Engineer: The target is a RING-type E3 ubiquitin transferase from Rhododendron, possibly just one domain of it, and the binder is a nanobody.

Target sequence: MCANDNTEEAADPEPEIELVVAPVGAGPAVEVGLNPNVIDLFPLLPFMIDGPVGFGGSECQICLEQFVDGENVRILPTCRHIFHDHCIKTWLASRTECAVCRHEYLGWEAEMVPPDAP

Starting nanobody: QVQLQESGGGLVQPGGSLRLSCAASGFPFEIYPMRWYRQAPGEEREFVAFILWNGSKTNYADSVKGRFTISRDNGKNTLYLQMNSLKPEDTAVYFCVAVLGIGEHSWGQGTQVTVSS

A model of the two together, with the target as the first chain:
Amino acid sequence: MCANDNTEEAADPEPEIELVVAPVGAGPAVEVGLNPNVIDLFPLLPFMIDGPVGFGGSECQICLEQFVDGENVRILPTCRHIFHDHCIKTWLASRTECAVCRHEYLGWEAEMVPPDAP
Amino acid sequence: QVQLQESGGGLVQPGGSLRLSCAASGFPFEIYPMRWYRQAPGEEREFVAFILWNGSKTNYADSVKGRFTISRDNGKNTLYLQMNSLKPEDTAVYFCVAVLGIGEHSWGQGTQVTVSS
């Protein structure tokens, strides 16, 4: 019963050691998404029915709305799935994987973009 | 299937210039970052330059920064490397590389650059 609440009577406000409460590991790190600057590195191109690669799908799977010919869509480069820019940015604000195929994009920038020389 | 074909290599005197080209086909060139690598005899392959899909970001190895310029023409599916102020240390086979995903790189066959007097 008292497993968790025993620590409550912490009359001692001390140690910012609750920082130890896994400042990140165990806590609700639910907001772990891709850095927005990484998403801006993904292609943003006009949707075209006969696009250069024959993009699959004619609708954004996040909002379920059809793409309009000529509107800008964001392309996740490895899996080539496409989305409205706003939709995929909202999705990736708290997730690191494609909304369609779950391909992982955490680490994409580190692999794909070499460090700048000093 | 991805095809990358480099050209423009050759023999040049120190201080000279060369422009390398890489013709790409078999994939949607305009959505992928591209790189140049080089390999001198007996050495490991060395990163030279990087360019983002739209050209808005470029990175260079320290040894070439200020002398080499990477560029691309997405309308022609072609990657370029302008090499100025060439030095004997730049002698190598230069490779065009398509970066298709994490751990997924496609390499051209390379073009020889030789800088000697």

What is the site like?

Analyst: It combines hydrophobic target residues such as Leu41, Pro43 and Met112 with charged Arg80 and Glu111. Numbering is sequential along each chain, not an antibody scheme. All structures and outcomes here are computed rather than measured.

Engineer: Would Pro33Asn/Leu52Asn leave the nanobody binding any differently?

Analyst: Yes, far more weakly by prediction, with no reliable placement. CDR1's Pro33 grazes target Met112, and CDR2's Leu52 rests against target Leu41. Both become polar, which may suit these greasy partners poorly, but their effects can't be separated.

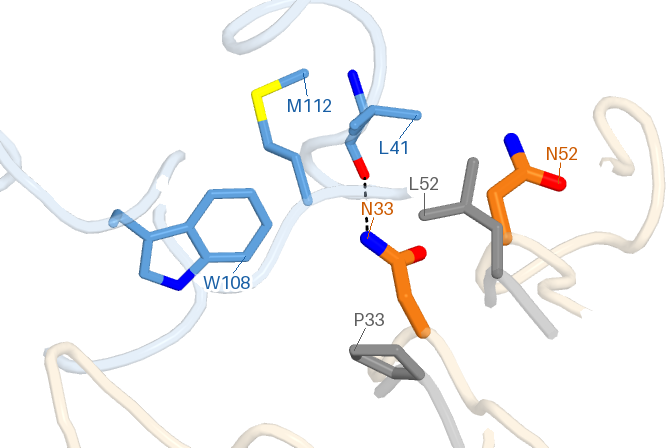
Pro33Asn/Leu52Asn near target Leu41, Trp108 and Met112, with old side chains gray, new ones orange and target residues blue. Each close-up shows one of several predicted models, with close polar atoms joined by dashes; the description keeps to bonds found in a majority of the models.

Engineer: How does Arg35Tyr/Ile102Val alter the interaction?

Analyst: It is greatly diminished in the prediction, and the pose is uncertain. CDR1's Arg35 hydrogen-bonds to the target backbone at Glu111 and Met112, while CDR3's Ile102 meets target Trp108 and Glu111. Either replacement could be responsible.

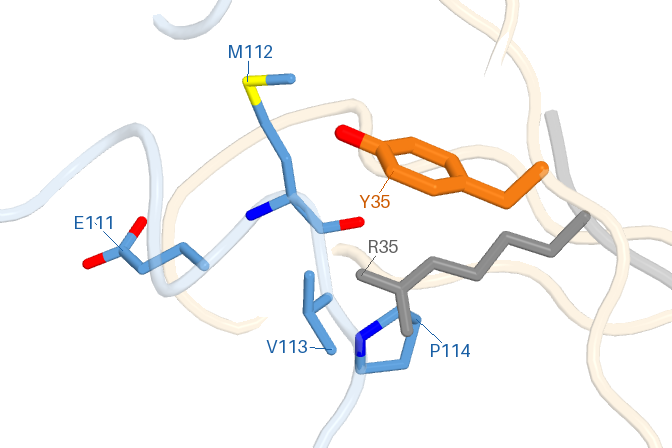
Arg35Tyr beside target Glu111, Met112, Val113 and Pro114.

Engineer: If the parent sequence acquires Pro28Phe/His105Tyr, which way does binding move?

Analyst: Upward, by prediction, so both edits carry forward. In CDR1, position 28 trades target Arg80 for Leu45, Pro52 and Phe55, a hydrophobic patch that plausibly suits an aromatic ring. CDR3's His105 only brushed target Glu111, and Tyr105 makes no lasting contact, though neither edit is isolated.

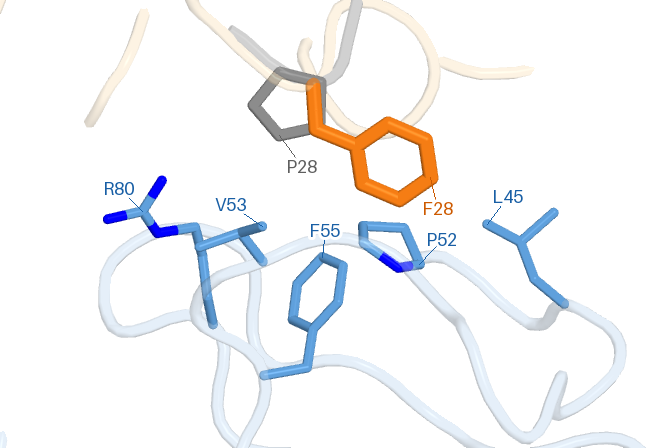
Pro28Phe with target Leu45, Pro52, Phe55 and Arg80.

Engineer: Would Phe50Leu bind differently from this new parent sequence?

Analyst: Yes, predicted binding is far weaker, with no dependable pose. CDR2's Phe50 lies against target Val113 and Pro114. Leucine is hydrophobic too, so the ring's shape probably matters.

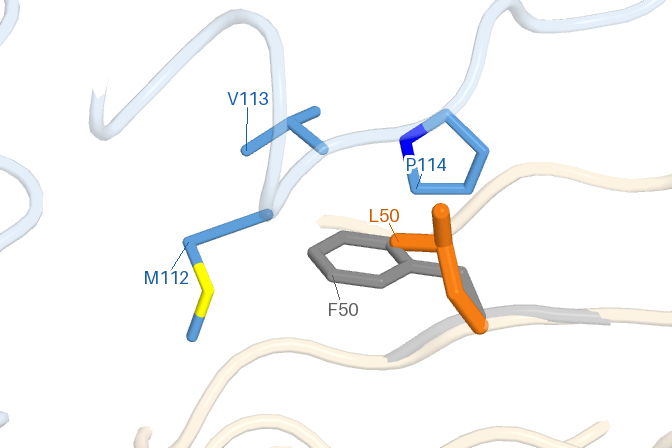
Phe50Leu laid onto the earlier design's pose, near target Met112, Val113 and Pro114.

Engineer: What does Phe50Val/Tyr105Asn do to the interaction?

Analyst: The prediction has it diminished. Val50 touches target Met112 instead of Val113 and Pro114, and binder Lys57 and Asn59 lose nearby contacts. Position 105 stays disengaged, so I suspect the missing ring.

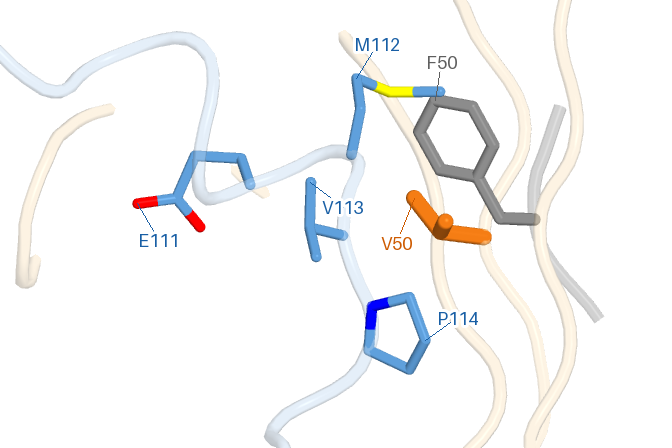
Phe50Val near target Glu111, Met112, Val113 and Pro114.

Engineer: Which direction would binding take with Lys57Ile?

Analyst: Upward in the model, and the edit joins the parent sequence. This CDR2 residue leaves target Val113 and just reaches Leu41. Binder Arg35 gains a salt bridge to target Glu111, though it and Asn59 each lose a hydrogen bond to the target backbone. An uncharged side chain may suit these hydrophobic surroundings, but the benefit could be indirect.

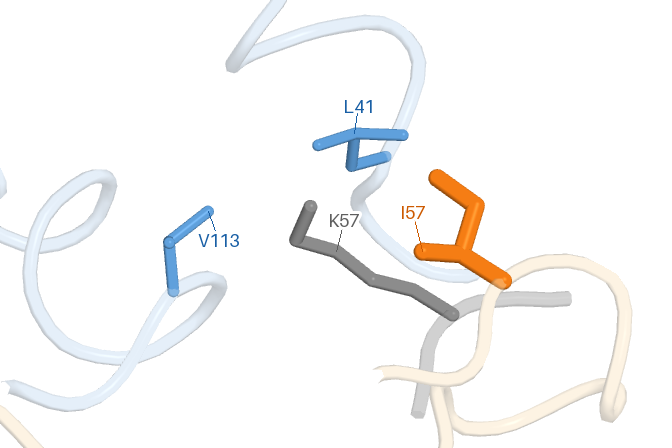
Lys57Ile with target Leu41 and Val113.

Engineer: Would Phe28Glu/Tyr32Arg make any difference?

Analyst: Yes, much weaker binding is expected. Glu28 forms a salt bridge with target Arg80 but abandons Leu45 and Phe55. In CDR1, Arg32 keeps tyrosine's hydrogen bond to the backbone of target Pro77 while bringing positive charge close to Arg80. Lost packing and repulsion probably outweigh the bridge.

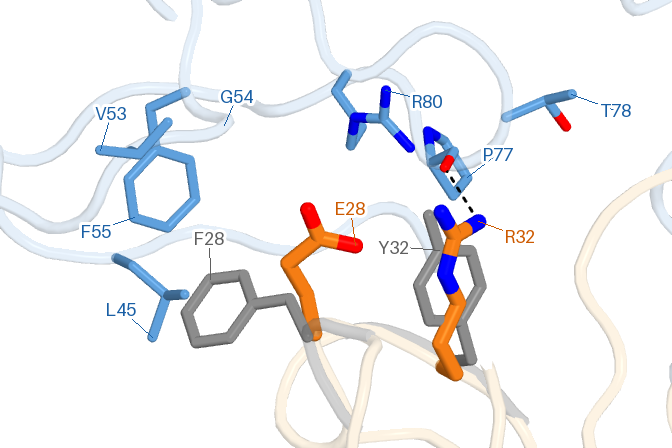
Phe28Glu/Tyr32Arg among target Leu45, Phe55, Pro77 and Arg80.

Engineer: How does Phe28Pro/Tyr105Leu affect the interaction?

Analyst: It is predicted to be diminished. Pro28 keeps target Phe55 and touches Arg80, but loses Leu45. In the current parent sequence, Tyr105 hydrogen-bonds to target Glu111, which leucine's side chain cannot do. Both losses may count.

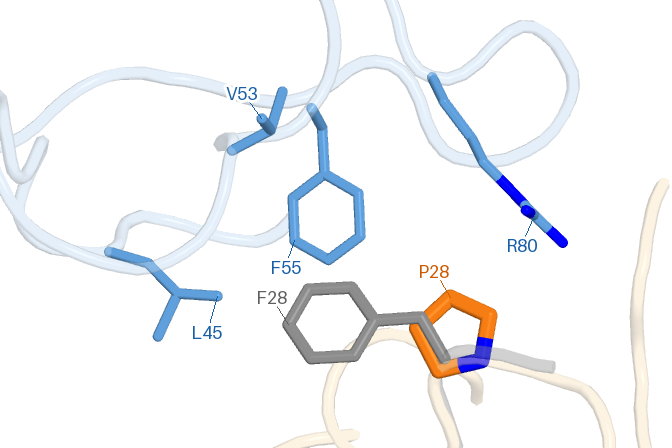
Pro replacing Phe28 near target Leu45, Val53, Phe55 and Arg80.

Engineer: Suppose the parent sequence takes Ile31Leu/Tyr105Asn. Where does binding go?

Analyst: Sharply downward in the prediction, without a trustworthy pose. CDR1's Ile31 nestles against target Pro43, Ile75 and Arg80, where leucine's different branching may fit badly. Tyr105, with its hydrogen bond, is also replaced, so the cause is unresolved.

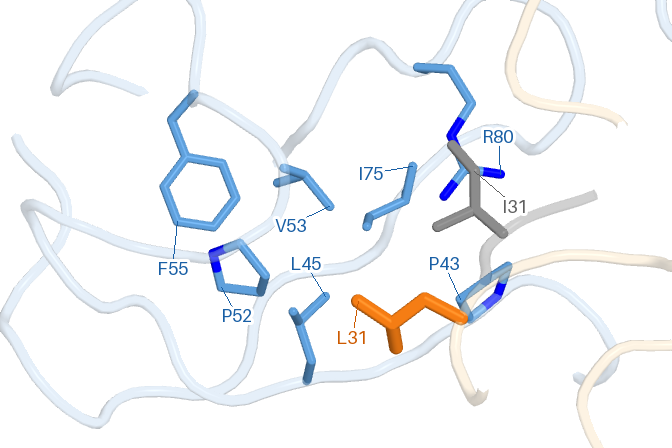
Ile31Leu among target Pro43, Leu45, Ile75 and Arg80.

Engineer: Would Glu30Ser/Pro33Asn change binding?

Analyst: Yes, it is predicted to be stronger, and both edits are kept. CDR1's Ser30 gives up a faint contact with target Leu45, and Asn33 only skims target Pro77 and Trp108, where proline sat against Trp108 and Met112. The gain may come from a shifted pose: binder Ile31 now reaches target Leu45 and hydrogen-bonds through its backbone to Arg80, while binder Tyr32 moves from Pro77 to Arg80. Since Asn33 is accepted here, Leu52Asn looks the likelier problem in the first candidate.

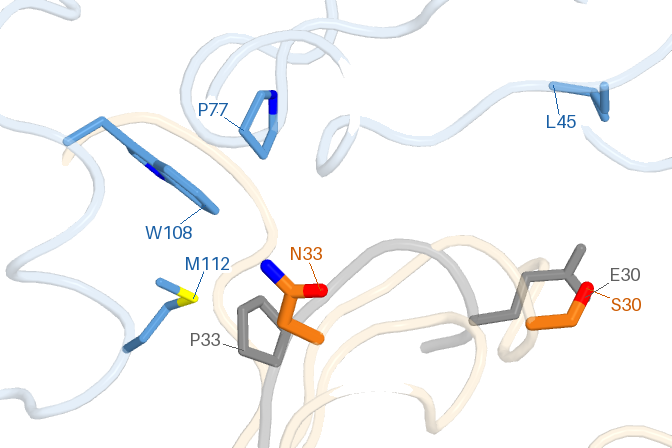
Glu30Ser/Pro33Asn near target Leu45, Pro77, Trp108 and Met112.

Engineer: How does Phe28Trp/Asn33Leu alter the interaction?

Analyst: The computed interaction is greatly diminished. Trp28 retains target Leu45 and Pro52 but swaps Val53 for Ile75, and Leu33 meets target Met112. Binder Ile31 loses its hydrogen bond and Arg35 its salt bridge, so the added bulk may disturb the fit.

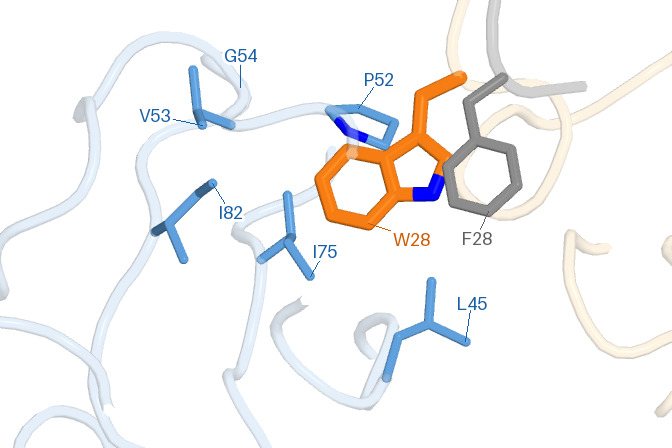
Phe28Trp near target Leu45, Pro52, Val53 and Ile75.

Engineer: With Tyr32Phe/Ile102Pro, which way would binding move?

Analyst: Downward, the model suggests. Phe32 still leans on target Arg80, and Pro102 keeps isoleucine's present neighbours, target Thr78, Cys79 and His103. However, the backbone hydrogen bond to Thr78 disappears. Proline lacks an amide hydrogen, a plausible cause, although tyrosine's hydroxyl goes too.

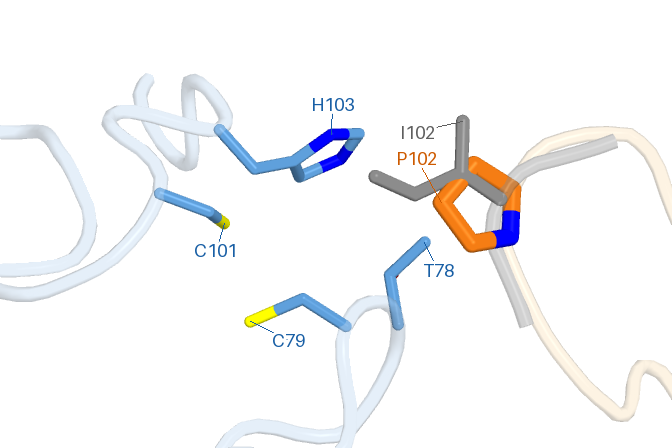
Ile102Pro beside target Thr78, Cys79, Cys101 and His103.

Engineer: Would Tyr32Thr/Phe50Asn bind any differently?

Analyst: Yes, far more weakly in the model. Thr32 loses target Arg80. Asn50 replaces the ring's packing against target Met112 with a hydrogen bond to its backbone and a contact with Pro114. The pose shifts, drawing binder Phe28 off target Pro52 and Val53. One hydrogen bond apparently cannot repay two lost rings.

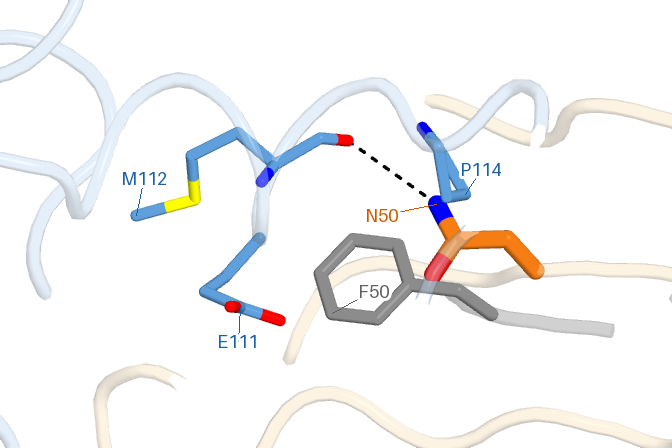
Phe50Asn with target Glu111, Met112 and Pro114.

Engineer: What does Ile57Leu/Gly101Leu do to the interaction?

Analyst: A large decline is predicted. Ile57 now sits against target Leu41 and Met112, whereas Leu57 scarcely reaches Leu41. In CDR3, Leu101 presses on target Arg80, which glycine only grazed. Framework Tyr37 and Phe47 also lose contacts with the target's tail. Altered branching or lost loop flexibility could be the cause.

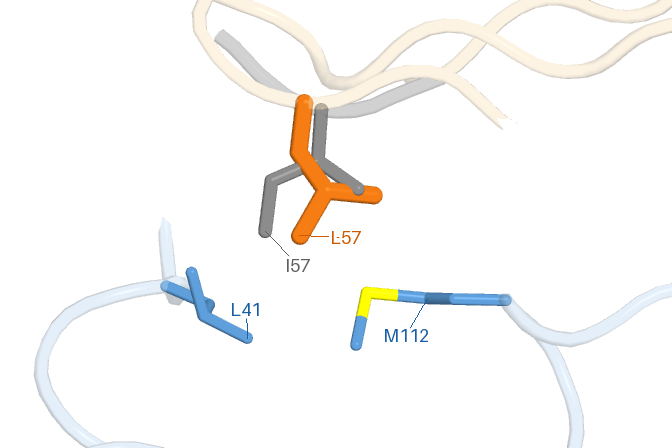
Ile57Leu near target Leu41 and Met112.

Engineer: If the parent sequence gains Tyr32Leu/Phe50Trp, where does binding head?

Analyst: Steeply downward, by prediction. Leu32 loses target Arg80, while Trp50 stays against target Met112. Binder Ile31's hydrogen bond and Arg35's salt bridge both go. Tryptophan may be too large, or position 32 may need its ring.

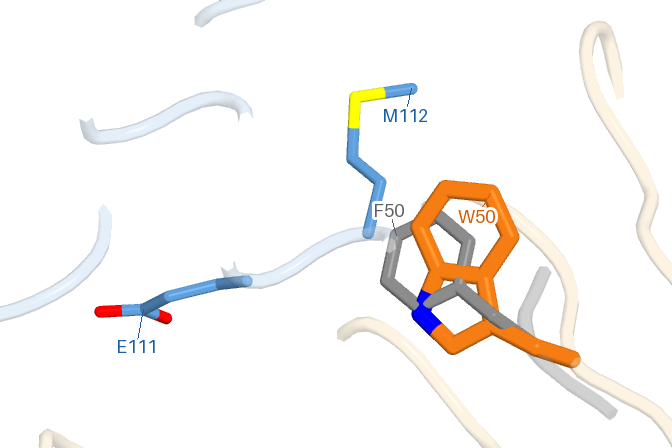
Phe50Trp beside target Glu111 and Met112.

Engineer: Would Leu52Met make a difference?

Analyst: Yes, modelled binding is weaker. Methionine keeps target Leu41 and adds Trp108 and Met112, so the contacts don't explain the decline. Leucine's compact, branched shape may simply fit better.

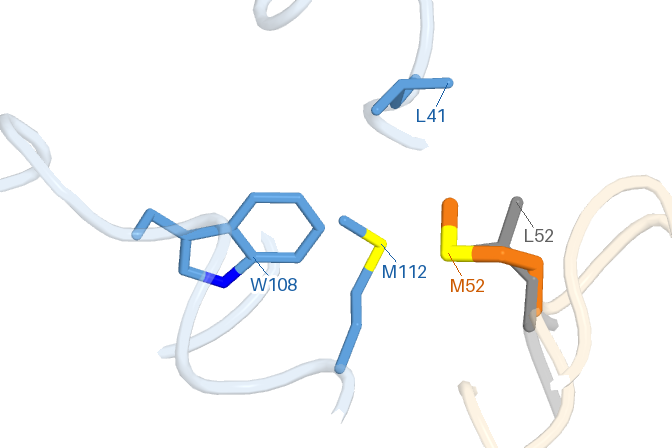
Leu52Met with target Leu41, Trp108 and Met112.

Engineer: How does Leu52His/Ile57Phe change the interaction?

Analyst: It is predicted to be greatly diminished, with no settled pose. Both original side chains touch target Leu41, and two rings, one of them polar, may crowd that spot.

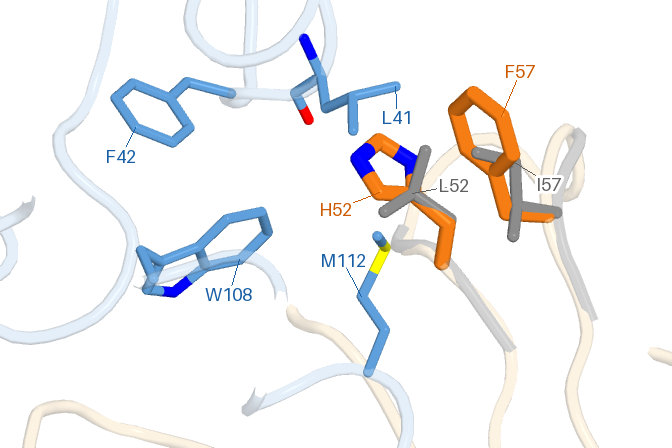
Leu52His/Ile57Phe laid onto the earlier design's pose, near target Leu41, Phe42, Trp108 and Met112.

Engineer: Which way would binding move with Arg35Phe/Leu100Thr?

Analyst: Probably nowhere; the prediction is about flat, and the parent sequence stands. Phe35 keeps target Pro114 but loses the salt bridge and hydrogen bond to Glu111. CDR3's position 100 brushes target Arg80 either way. The bridge thus looks dispensable, unless threonine compensates.

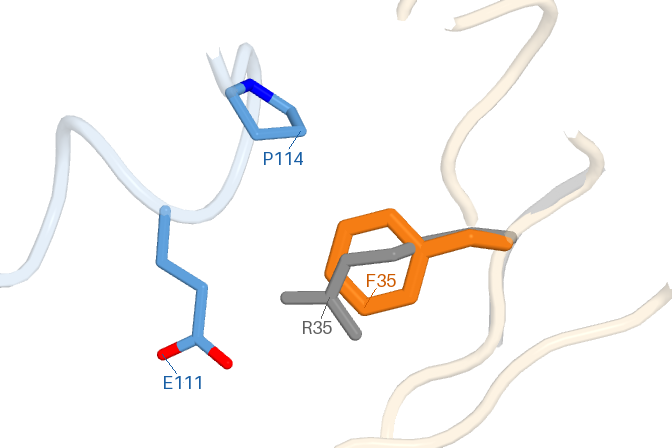
Arg35Phe with target Glu111 and Pro114.

Engineer: Which design comes out best overall?

Analyst: The one carrying Pro28Phe/Glu30Ser/Pro33Asn/Lys57Ile/His105Tyr. Its modelled interface is confident, and it is predicted to bind far better than the start.

Final sequence: QVQLQESGGGLVQPGGSLRLSCAASGFFFSIYNMRWYRQAPGEEREFVAFILWNGSITNYADSVKGRFTISRDNGKNTLYLQMNSLKPEDTAVYFCVAVLGIGEYSWGQGTQVTVSS

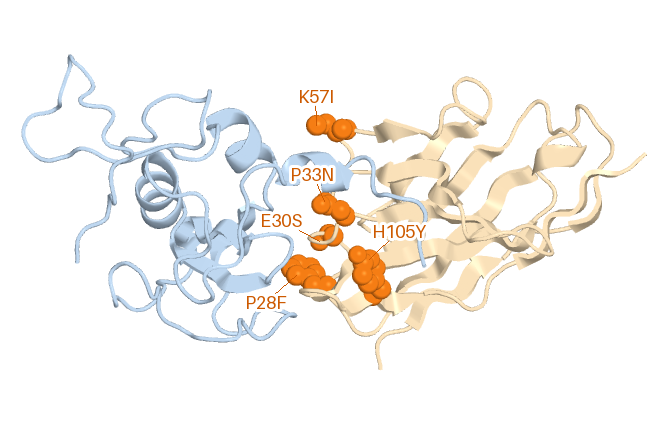
The final complex, target pale blue and binder pale orange, with side chains that differ from the start as orange spheres.

Engineer: What does this target want from a binder?

Analyst: The predictions favor well-fitted hydrophobic side chains anchored by backbone hydrogen bonds. The binder's Phe28 covers target Leu45, Pro52 and Val53, its Ile31 meets Pro43, Leu45 and Ile75, and its Tyr32 lies against Arg80. Around target Leu41 and Met112, they favor binder Phe50, Leu52 and Ile57, alongside Trp53, which is never varied. Binder Ile102 bonds to the backbone of target Thr78, while framework Tyr37 and Phe47 hold the target's tail. Small polar residues are accepted at binder positions 30 and 33.

They disfavor resizing Phe50, replacing Leu52, positive charge beside target Arg80 and proline at binder position 102, though much of that evidence comes from paired edits. Shape appears to matter more than an extra contact or salt bridge.